An antibody Fv against a MarR-type protein

The starting design is an antibody Fv that sits across a mostly helical surface of an HTH MarR-type domain-containing protein from Actinomycetes. All structures and binding effects described here are calculated, not measured.

Target: MTTTPTVNPQIIGQAENAHKPLMARVLAPTGLTFHQWVTLNLTAANGGTVERELLVGRLTGALKIDDSAALQAITGLIDSALLEAQPATVELTDAGQARYREIRASIDEVMARVYRDIPAEDLAAAGRVLTLITARLNAEAAA

Starting design: VH: QVQLVQSGPEVKKPGTSMKISCKASGFDLYGYTVQWVRQARGQRLEWIGWIGISYSIKNYAQKFQERVTITRDMSTSTAYMELSSLRSEDTAVYYCAALFQELVDIEYWGQGTLVTVSS VL: DIQMTQSPSSLSASVGDRVTITCRASQSISEYLNWYQQKPGRAPKLLIYAAEFLGSGVPSRFSGSGSGTDFTLTISSLQPEDFATYYCQQIDSEPYTFGQGTKLEIK

In silico complex, binder last:
Amino acid sequence: MTTTPTVNPQIIGQAENAHKPLMARVLAPTGLTFHQWVTLNLTAANGGTVERELLVGRLTGALKIDDSAALQAITGLIDSALLEAQPATVELTDAGQARYREIRASIDEVMARVYRDIPAEDLAAAGRVLTLITARLNAEAAA
Amino acid sequence: QVQLVQSGPEVKKPGTSMKISCKASGFDLYGYTVQWVRQARGQRLEWIGWIGISYSIKNYAQKFQERVTITRDMSTSTAYMELSSLRSEDTAVYYCAALFQELVDIEYWGQGTLVTVSS
Amino acid sequence: DIQMTQSPSSLSASVGDRVTITCRASQSISEYLNWYQQKPGRAPKLLIYAAEFLGSGVPSRFSGSGSGTDFTLTISSLQPEDFATYYCQQIDSEPYTFGQGTKLEIK
Repeated sequence: MTTTPTVNPQIIGQAENAHKPLMARVLAPTGLTFHQWVTLNLTAANGGTVERELLVGRLTGALKIDDSAALQAITGLIDSALLEAQPATVELTDAGQARYREIRASIDEVMARVYRDIPAEDLAAAGRVLTLITARLNAEAAA
Repeated sequence: QVQLVQSGPEVKKPGTSMKISCKASGFDLYGYTVQWVRQARGQRLEWIGWIGISYSIKNYAQKFQERVTITRDMSTSTAYMELSSLRSEDTAVYYCAALFQELVDIEYWGQGTLVTVSS
Repeated sequence: DIQMTQSPSSLSASVGDRVTITCRASQSISEYLNWYQQKPGRAPKLLIYAAEFLGSGVPSRFSGSGSGTDFTLTISSLQPEDFATYYCQQIDSEPYTFGQGTKLEIK
């Protein structure tokens, strides 16, 4: 008799921990830290241009790091010419866009093998559940 | 600036096909999923389907399954929707929307493309 | 397909009013419901996701609640820019169907 597993903190944590070595392998040849990758990814998620304070807030929220660590990741990418500072915003440079695509393609290649043959509706259902739980957990932590 | 730019309005005869482009301008569509909806005049929005980051991951509403093809071209940051065997009831404004897979609170929408099907 | 029924179909209100719009699903959709605002000639804009959470840049006068089959969108104090048509959409199962809309007009 098979029981249906349910989403829980241990399963979420184990899946995240299993992703970490693969992410480290993808990032190693790039020279980017994980925080720098997340910064690049969040900038792309905002259409390639984002208000600096919004980006800091998304970094601190997503990574659970302080403002100083978030600014350090942003500064590192500016120093590497992957981001460009403007008065109120940061922008992906052409080099930053190219690096983002390269890393995303490497991630997608690995994840295509890992996530193969899972029905699209199961992935969508899992995505909906994890999105809802994350929003609720963040609201609970802010209370 | 940062926007999705759709191809211009079309007037089509029944039984023909139409294909709408949806190009990211000021940003790269890489990392985004793209969905398509339509809205006939005075009617509700109607979901058509979507395409994921991988070309092989896509799904369509059953109503459109036999007539719709959604594709994307990573080199030009452009998504496409083609609808064949057009009927008068397909007259609508068609929208594309891009969602960054990890940030569900942000959606970018195209300006809409009016397609008129008349005999 | 899951049917989404909005109420009312239209309403008139004044700036400063509190407005409540409802959405009912033909079967339980948990909290998998979005709210959209659409102005004439414009694409929809995400207001609320997962029944209760604000979309990016959405003013705090908008709020959502509900679970299962009955959902509400509330605007606590109407502003001039809030006169639009509002749609709910379920994202529980494909096709991700929309309600028929609620048109909010100046009284």

Numbering runs sequentially along each chain, and residues labelled heavy or light are the antibody's. Heavy CDR-H1 and CDR-H3 lie around target Ala45 and reach target Arg58, Arg101 and Arg104. The light chain covers the helix running from target Arg128 to Arg136.

The first candidate is heavy Phe27→Gly / light Glu31→Leu / light Tyr49→Leu. Phe27 rests on target Gly47, Glu31 meets target Leu132 and forms a salt bridge with Arg136, and Tyr49 grazes target Thr131 and Ala135. The result is a predicted loss. Light Leu31 keeps the Leu132 contact but cannot pair with the arginine, and the other new residues make no lasting contact. Any of these changes could be responsible.

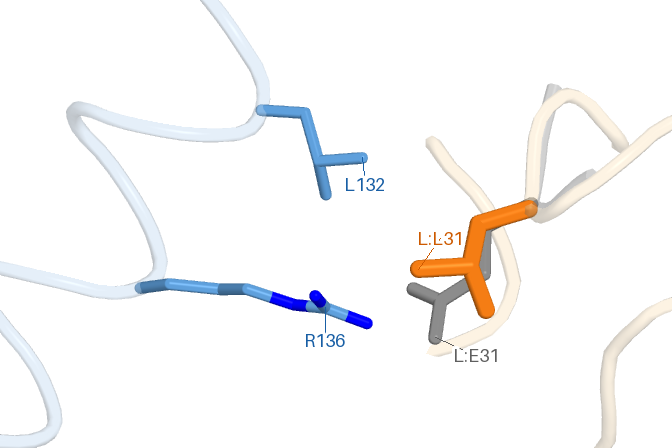
Light Glu31→Leu beside target Leu132 and Arg136, with the old side chain gray, the new one orange and the target blue. Only one of the repeated predictions is pictured each time, with dashes for its possible hydrogen bonds; a bond that most other predictions lack is treated as absent in the text.

Next comes heavy Tyr32→Trp / heavy Glu102→Leu / light Ser56→Tyr. Tyr32 hydrogen-bonds to the backbone of target Ala44 and Ala45, Glu102 bonds to target Asn41 and Arg104, and Ser56 brushes target Arg58. This set is expected to enhance affinity and becomes the best design so far. The polar bonds go, but heavy Trp32 lies against target Ala45, heavy Leu102 against Leu42, and light Tyr56 against Arg58. Heavy Ile57 also reaches target Leu123. Added nonpolar contact probably outweighs the lost bonds.

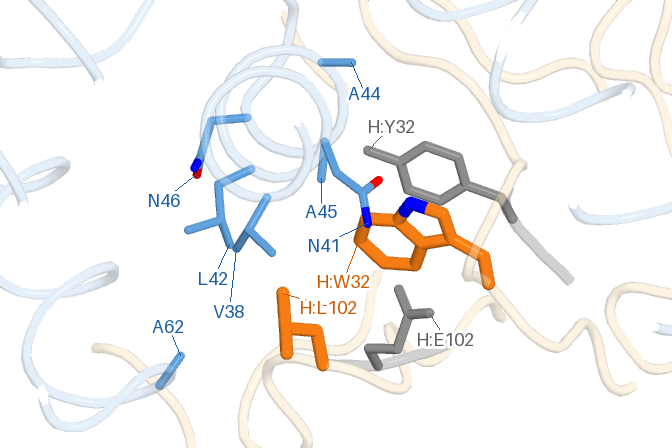
Heavy Glu102→Leu and Tyr32→Trp near target Asn41, Leu42, Ala44 and Ala45.

Heavy Asp28→Pro / light Phe53→Asn alters an aspartate that now touches target Tyr100 and pairs with Arg104, and a ring lying over target Ala135 and Arg136. A large loss is predicted. Heavy Pro28 keeps only the Tyr100 contact, light Asn53 scarcely reaches Ala135, and light Tyr49 leaves target Thr131. Weaker cover of that helix is a plausible cause, though proline may also strain CDR-H1.

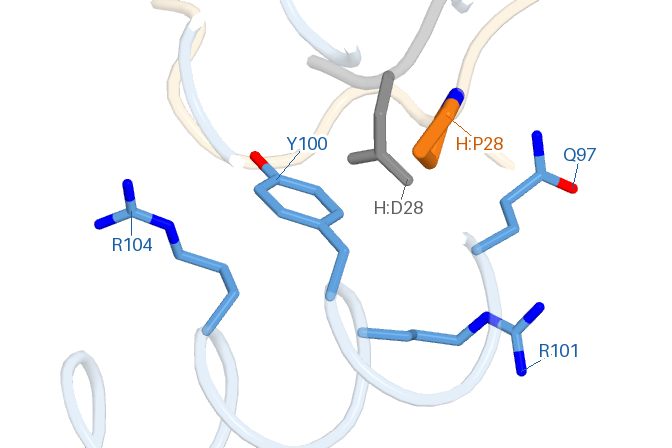
Heavy Asp28→Pro with target Tyr100, Arg101 and Arg104.

In CDR-H2, heavy Ile53→Val / heavy Ser54→Leu replaces an isoleucine with no stable contact and a serine at the edge of target Asp108. Computed affinity is essentially unchanged, and the pair is not kept. Heavy Val53 skims Asp108, while Leu54 settles against target Met111, Ala112 and Tyr115. The contacts do not explain why this brings no benefit.

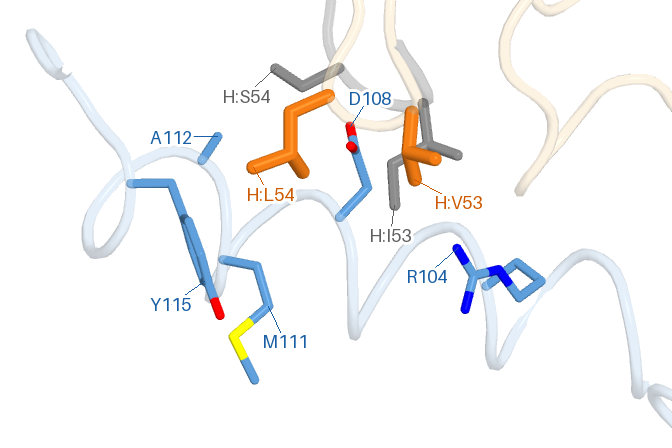
Heavy Ser54→Leu and Ile53→Val with target Asp108, Met111, Ala112 and Tyr115.

Heavy Phe100→Val / light Asp92→Gly removes a ring resting on target Ala45 and the side chain of a residue whose backbone bonds to target Arg128. The pair is computed to be favorable and is carried forward. Light Gly92 keeps that bond, which needs no side chain. Heavy Val100 only grazes Ala45, but heavy Leu103 shifts onto it from target Leu42. Heavy Val2 and Asp28 gain target Asn46 and Arg101 respectively, while light Tyr56 leaves Arg58. Less bulk may let the heavy chain seat differently.

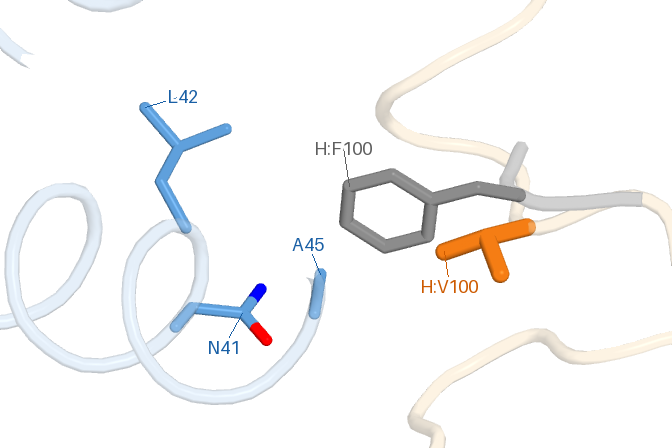
Heavy Phe100→Val with target Asn41, Leu42 and Ala45.

Heavy Phe27→Tyr / heavy Leu29→Trp enlarges two CDR-H1 residues. Phe27 lightly touches target Ala44 and Gly47, and Leu29 has no steady partner on the target. The edits are expected to reduce affinity. Tyr27 makes fuller contact with both residues, but Trp29 finds no partner, and heavy Tyr108 loses its hydrogen bond to the backbone of target Ala45. The extra bulk may distort the loop.

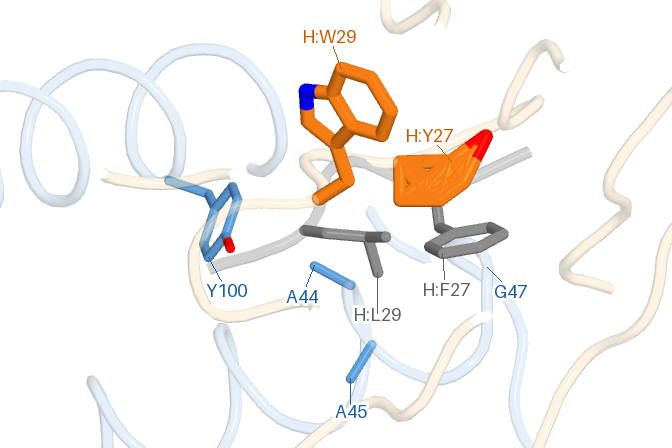
Heavy Phe27→Tyr and Leu29→Trp with target Ala44, Ala45 and Gly47.

Another candidate combines heavy Leu103→Phe / light Tyr32→Arg / light Phe53→Val. Leu103 contacts target Ala45 and Arg58, Tyr32 lies along target Arg128 and Leu132, and Phe53 covers target Ala135 and Arg136. The predicted loss is large. The antibody can no longer be placed reliably, so its new contacts are unknown. Removing aromatic rings and adding positive charge beside an arginine-bearing helix could hurt, as could crowding at heavy 103.

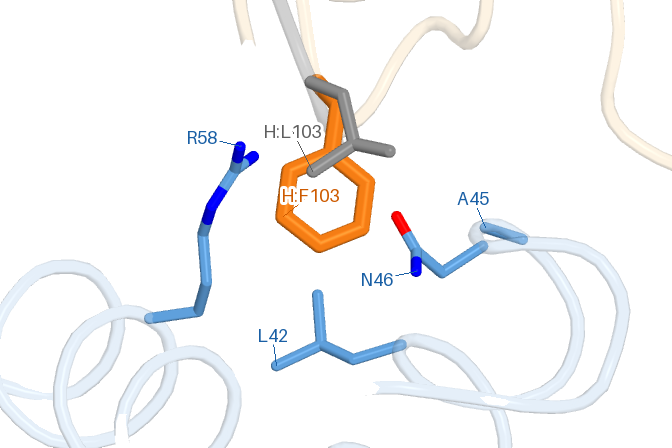
Heavy Leu103→Phe with target Leu42, Ala45 and Arg58.

Light Gly55→Ala / light Tyr56→Ser / light Ile91→Val changes a glycine with no regular contact, a tyrosine now against target Leu54, and an isoleucine whose backbone bonds to target Arg128. This is computed to be unfavorable. Ala55 stays clear of the target, Val91 keeps the bond, and Ser56 and light Tyr96 gain hydrogen bonds to Arg58 and Arg128 respectively. These apparently do not offset the loss of tyrosine packing and of heavy Val2's contact with target Asn46.

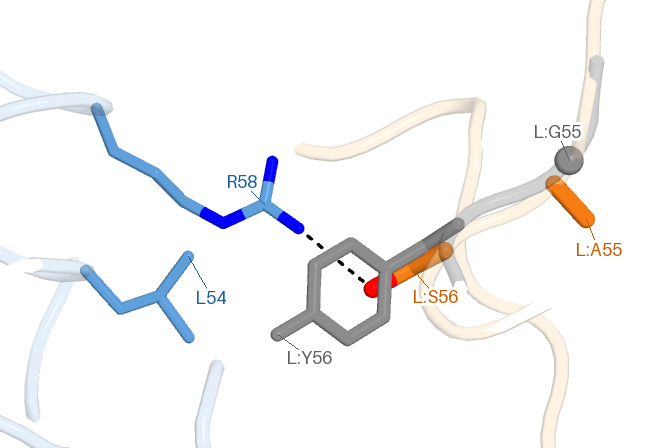
Light Tyr56→Ser and Gly55→Ala with target Leu54 and Arg58.

In heavy Leu103→Val / heavy Asp105→Asn / light Tyr49→Leu, the leucine touches target Ala45 and Arg58, the aspartate forms a salt bridge with Arg58, and the tyrosine rests on target Thr131. Affinity is expected to fall sharply. No trustworthy binding arrangement emerges. Shortening one partner of Arg58 while neutralizing another may undo an anchor, though the light-chain edit could contribute.

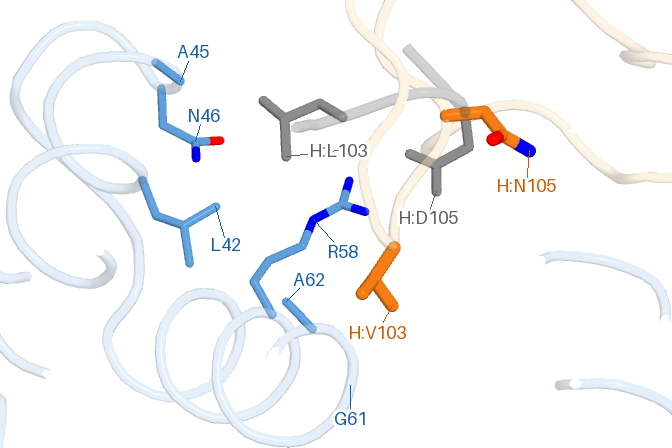
Heavy Leu103→Val and Asp105→Asn, laid onto the earlier design's pose, with target Ala45 and Arg58.

Heavy Asp28→Met / heavy Ile106→Val follows. Asp28 now hydrogen-bonds to target Gln97, touches Tyr100 and pairs with Arg101, while Ile106 only skirts target Arg58. The pair gives a predicted gain and becomes the best design so far. Met28 lies along Arg101, Val106 remains marginal, and heavy Phe27 newly reaches target Leu92 and Gln97. Methionine suits the nonpolar stem of an arginine, and the neighboring ring's better seating may repay the lost salt bridge.

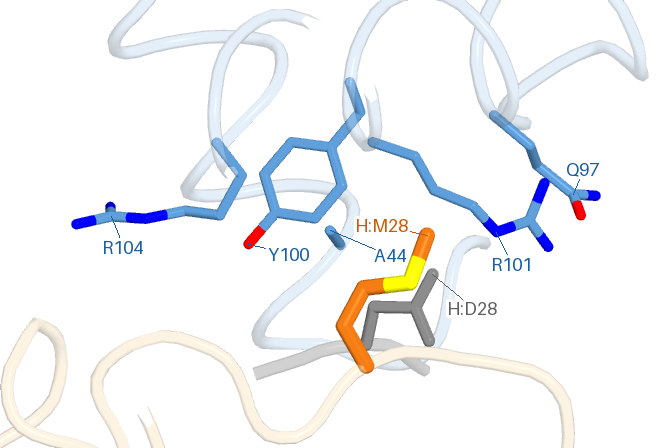
Heavy Asp28→Met with target Gln97, Tyr100 and Arg101.

Heavy Met28→Asp / heavy Ser54→Asp / light Tyr56→Ser replaces the methionine on target Arg101, a serine now hydrogen-bonded to target Asp108, and the tyrosine on target Leu54. A loss is predicted. Heavy Asp28 recovers its polar bonds and light Ser56 bonds to Arg58, but heavy Asp54 merely brushes target Ala112. Heavy Phe27 leaves Leu92 and Gln97, and heavy Tyr55 leaves Ala112. Polar bonds again seem a poor trade for packing.

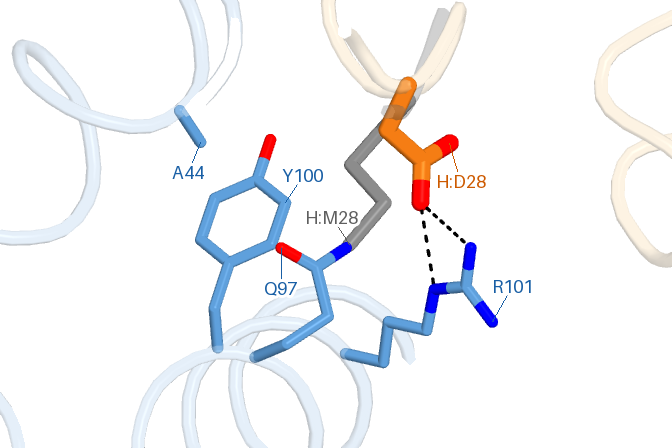
Heavy Met28→Asp with target Ala44, Gln97, Tyr100 and Arg101.

With heavy Ser54→Asp / heavy Val100→Phe / light Gly55→Ala, the serine starts out bonded to target Asp108, the valine grazes target Ala45, and the glycine has no steady contact. The combination is computed to be unfavorable. Asp54 loses the bond and light Ala55 adds no contact. Heavy Phe100 regains Ala45 and heavy Leu103 regains target Leu42, but heavy Leu102 leaves target Asn41 and Phe27 leaves Leu92 and Gln97. The ring may be displacing its neighbors.

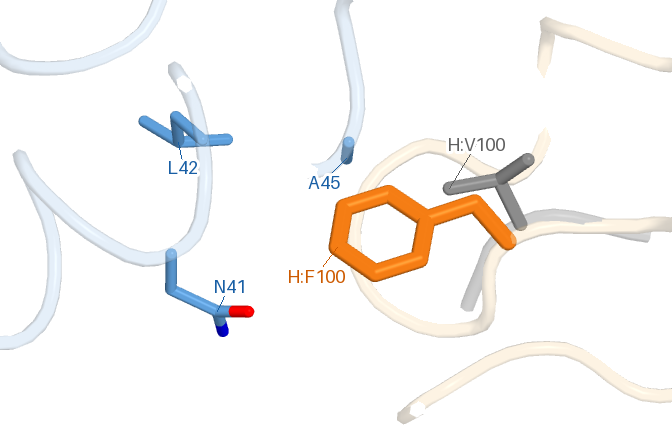
Heavy Val100→Phe with target Asn41, Leu42 and Ala45.

Heavy Ser54→Asp / heavy Val100→Phe changes the same neighbors of target Asp108 and Ala45, leaving the light chain alone. It is expected to reduce affinity, so the predicted loss does not require light Ala55. Phe100 meets Ala45, and the same heavy Phe27 and Leu102 contacts disappear. Asp54 forms a salt bridge with target Arg104 but sits close to Asp108, where repulsion may cancel the benefit.

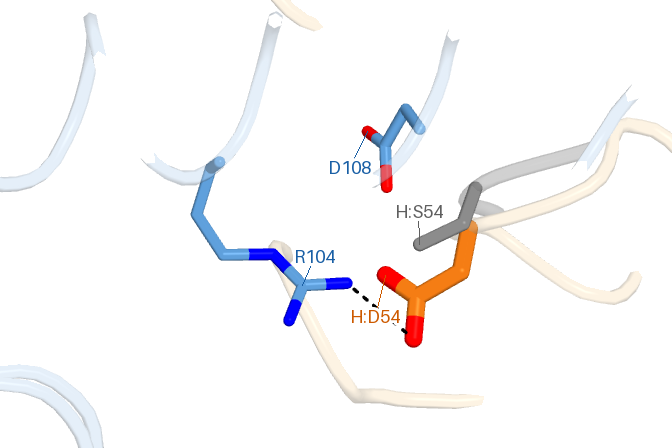
Heavy Ser54→Asp with target Arg104 and Asp108.

Heavy Met28→Asp / heavy Ser54→Asp puts acids in place of the residues touching target Arg101 and Asp108. The outcome is a predicted loss. Asp28 pairs with Arg101, Asp54 holds no contact, and heavy Phe27 and Tyr55 again lose their contacts with target Leu92, Gln97 and Ala112. Every candidate with Asp54 gives up the bond to Asp108, which makes it a suspect, but it is never tested alone.

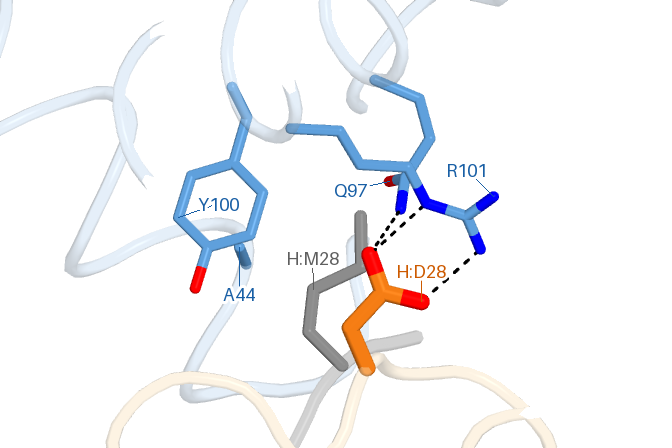
Heavy Met28→Asp with target Gln97, Tyr100 and Arg101.

The best design overall carries heavy Asp28→Met / Tyr32→Trp / Phe100→Val / Glu102→Leu / Ile106→Val and light Ser56→Tyr / Asp92→Gly. Its interface is modelled with confidence, and it shows a large predicted gain over the start.

Final design: VH: QVQLVQSGPEVKKPGTSMKISCKASGFMLYGWTVQWVRQARGQRLEWIGWIGISYSIKNYAQKFQERVTITRDMSTSTAYMELSSLRSEDTAVYYCAALVQLLVDVEYWGQGTLVTVSS VL: DIQMTQSPSSLSASVGDRVTITCRASQSISEYLNWYQQKPGRAPKLLIYAAEFLGYGVPSRFSGSGSGTDFTLTISSLQPEDFATYYCQQIGSEPYTFGQGTKLEIK

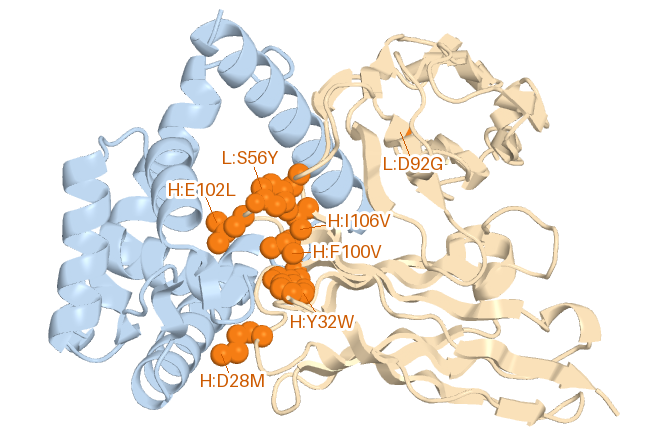
The whole final complex, with the target pale blue, the antibody pale orange and side chains that differ from the start as orange spheres.

Because the edits come in groups, preferences at single positions are inferences. The predictions favor nonpolar packing around target Asn41, Leu42 and Ala45, with leucines at heavy 102 and 103 and a small residue at heavy 100. Heavy Phe27 and Met28 suit target Leu92, Gln97 and Arg101. Heavy Ser54 offers a neutral hydrogen bond to target Asp108, and heavy Tyr55 covers Met111, Ala112 and Tyr115.

In the light chain, the predictions favor aromatics at 32, 49 and 53 along the helix from target Arg128 to Arg136, and tyrosine at 56 beside target Leu54. Acids appear worth keeping at heavy 105, facing target Arg58, and light 31, facing Arg136. The predictions argue against an acid beside target Asp108, extra bulk at heavy 27 and 29 together, and giving up established packing merely to add a polar bond.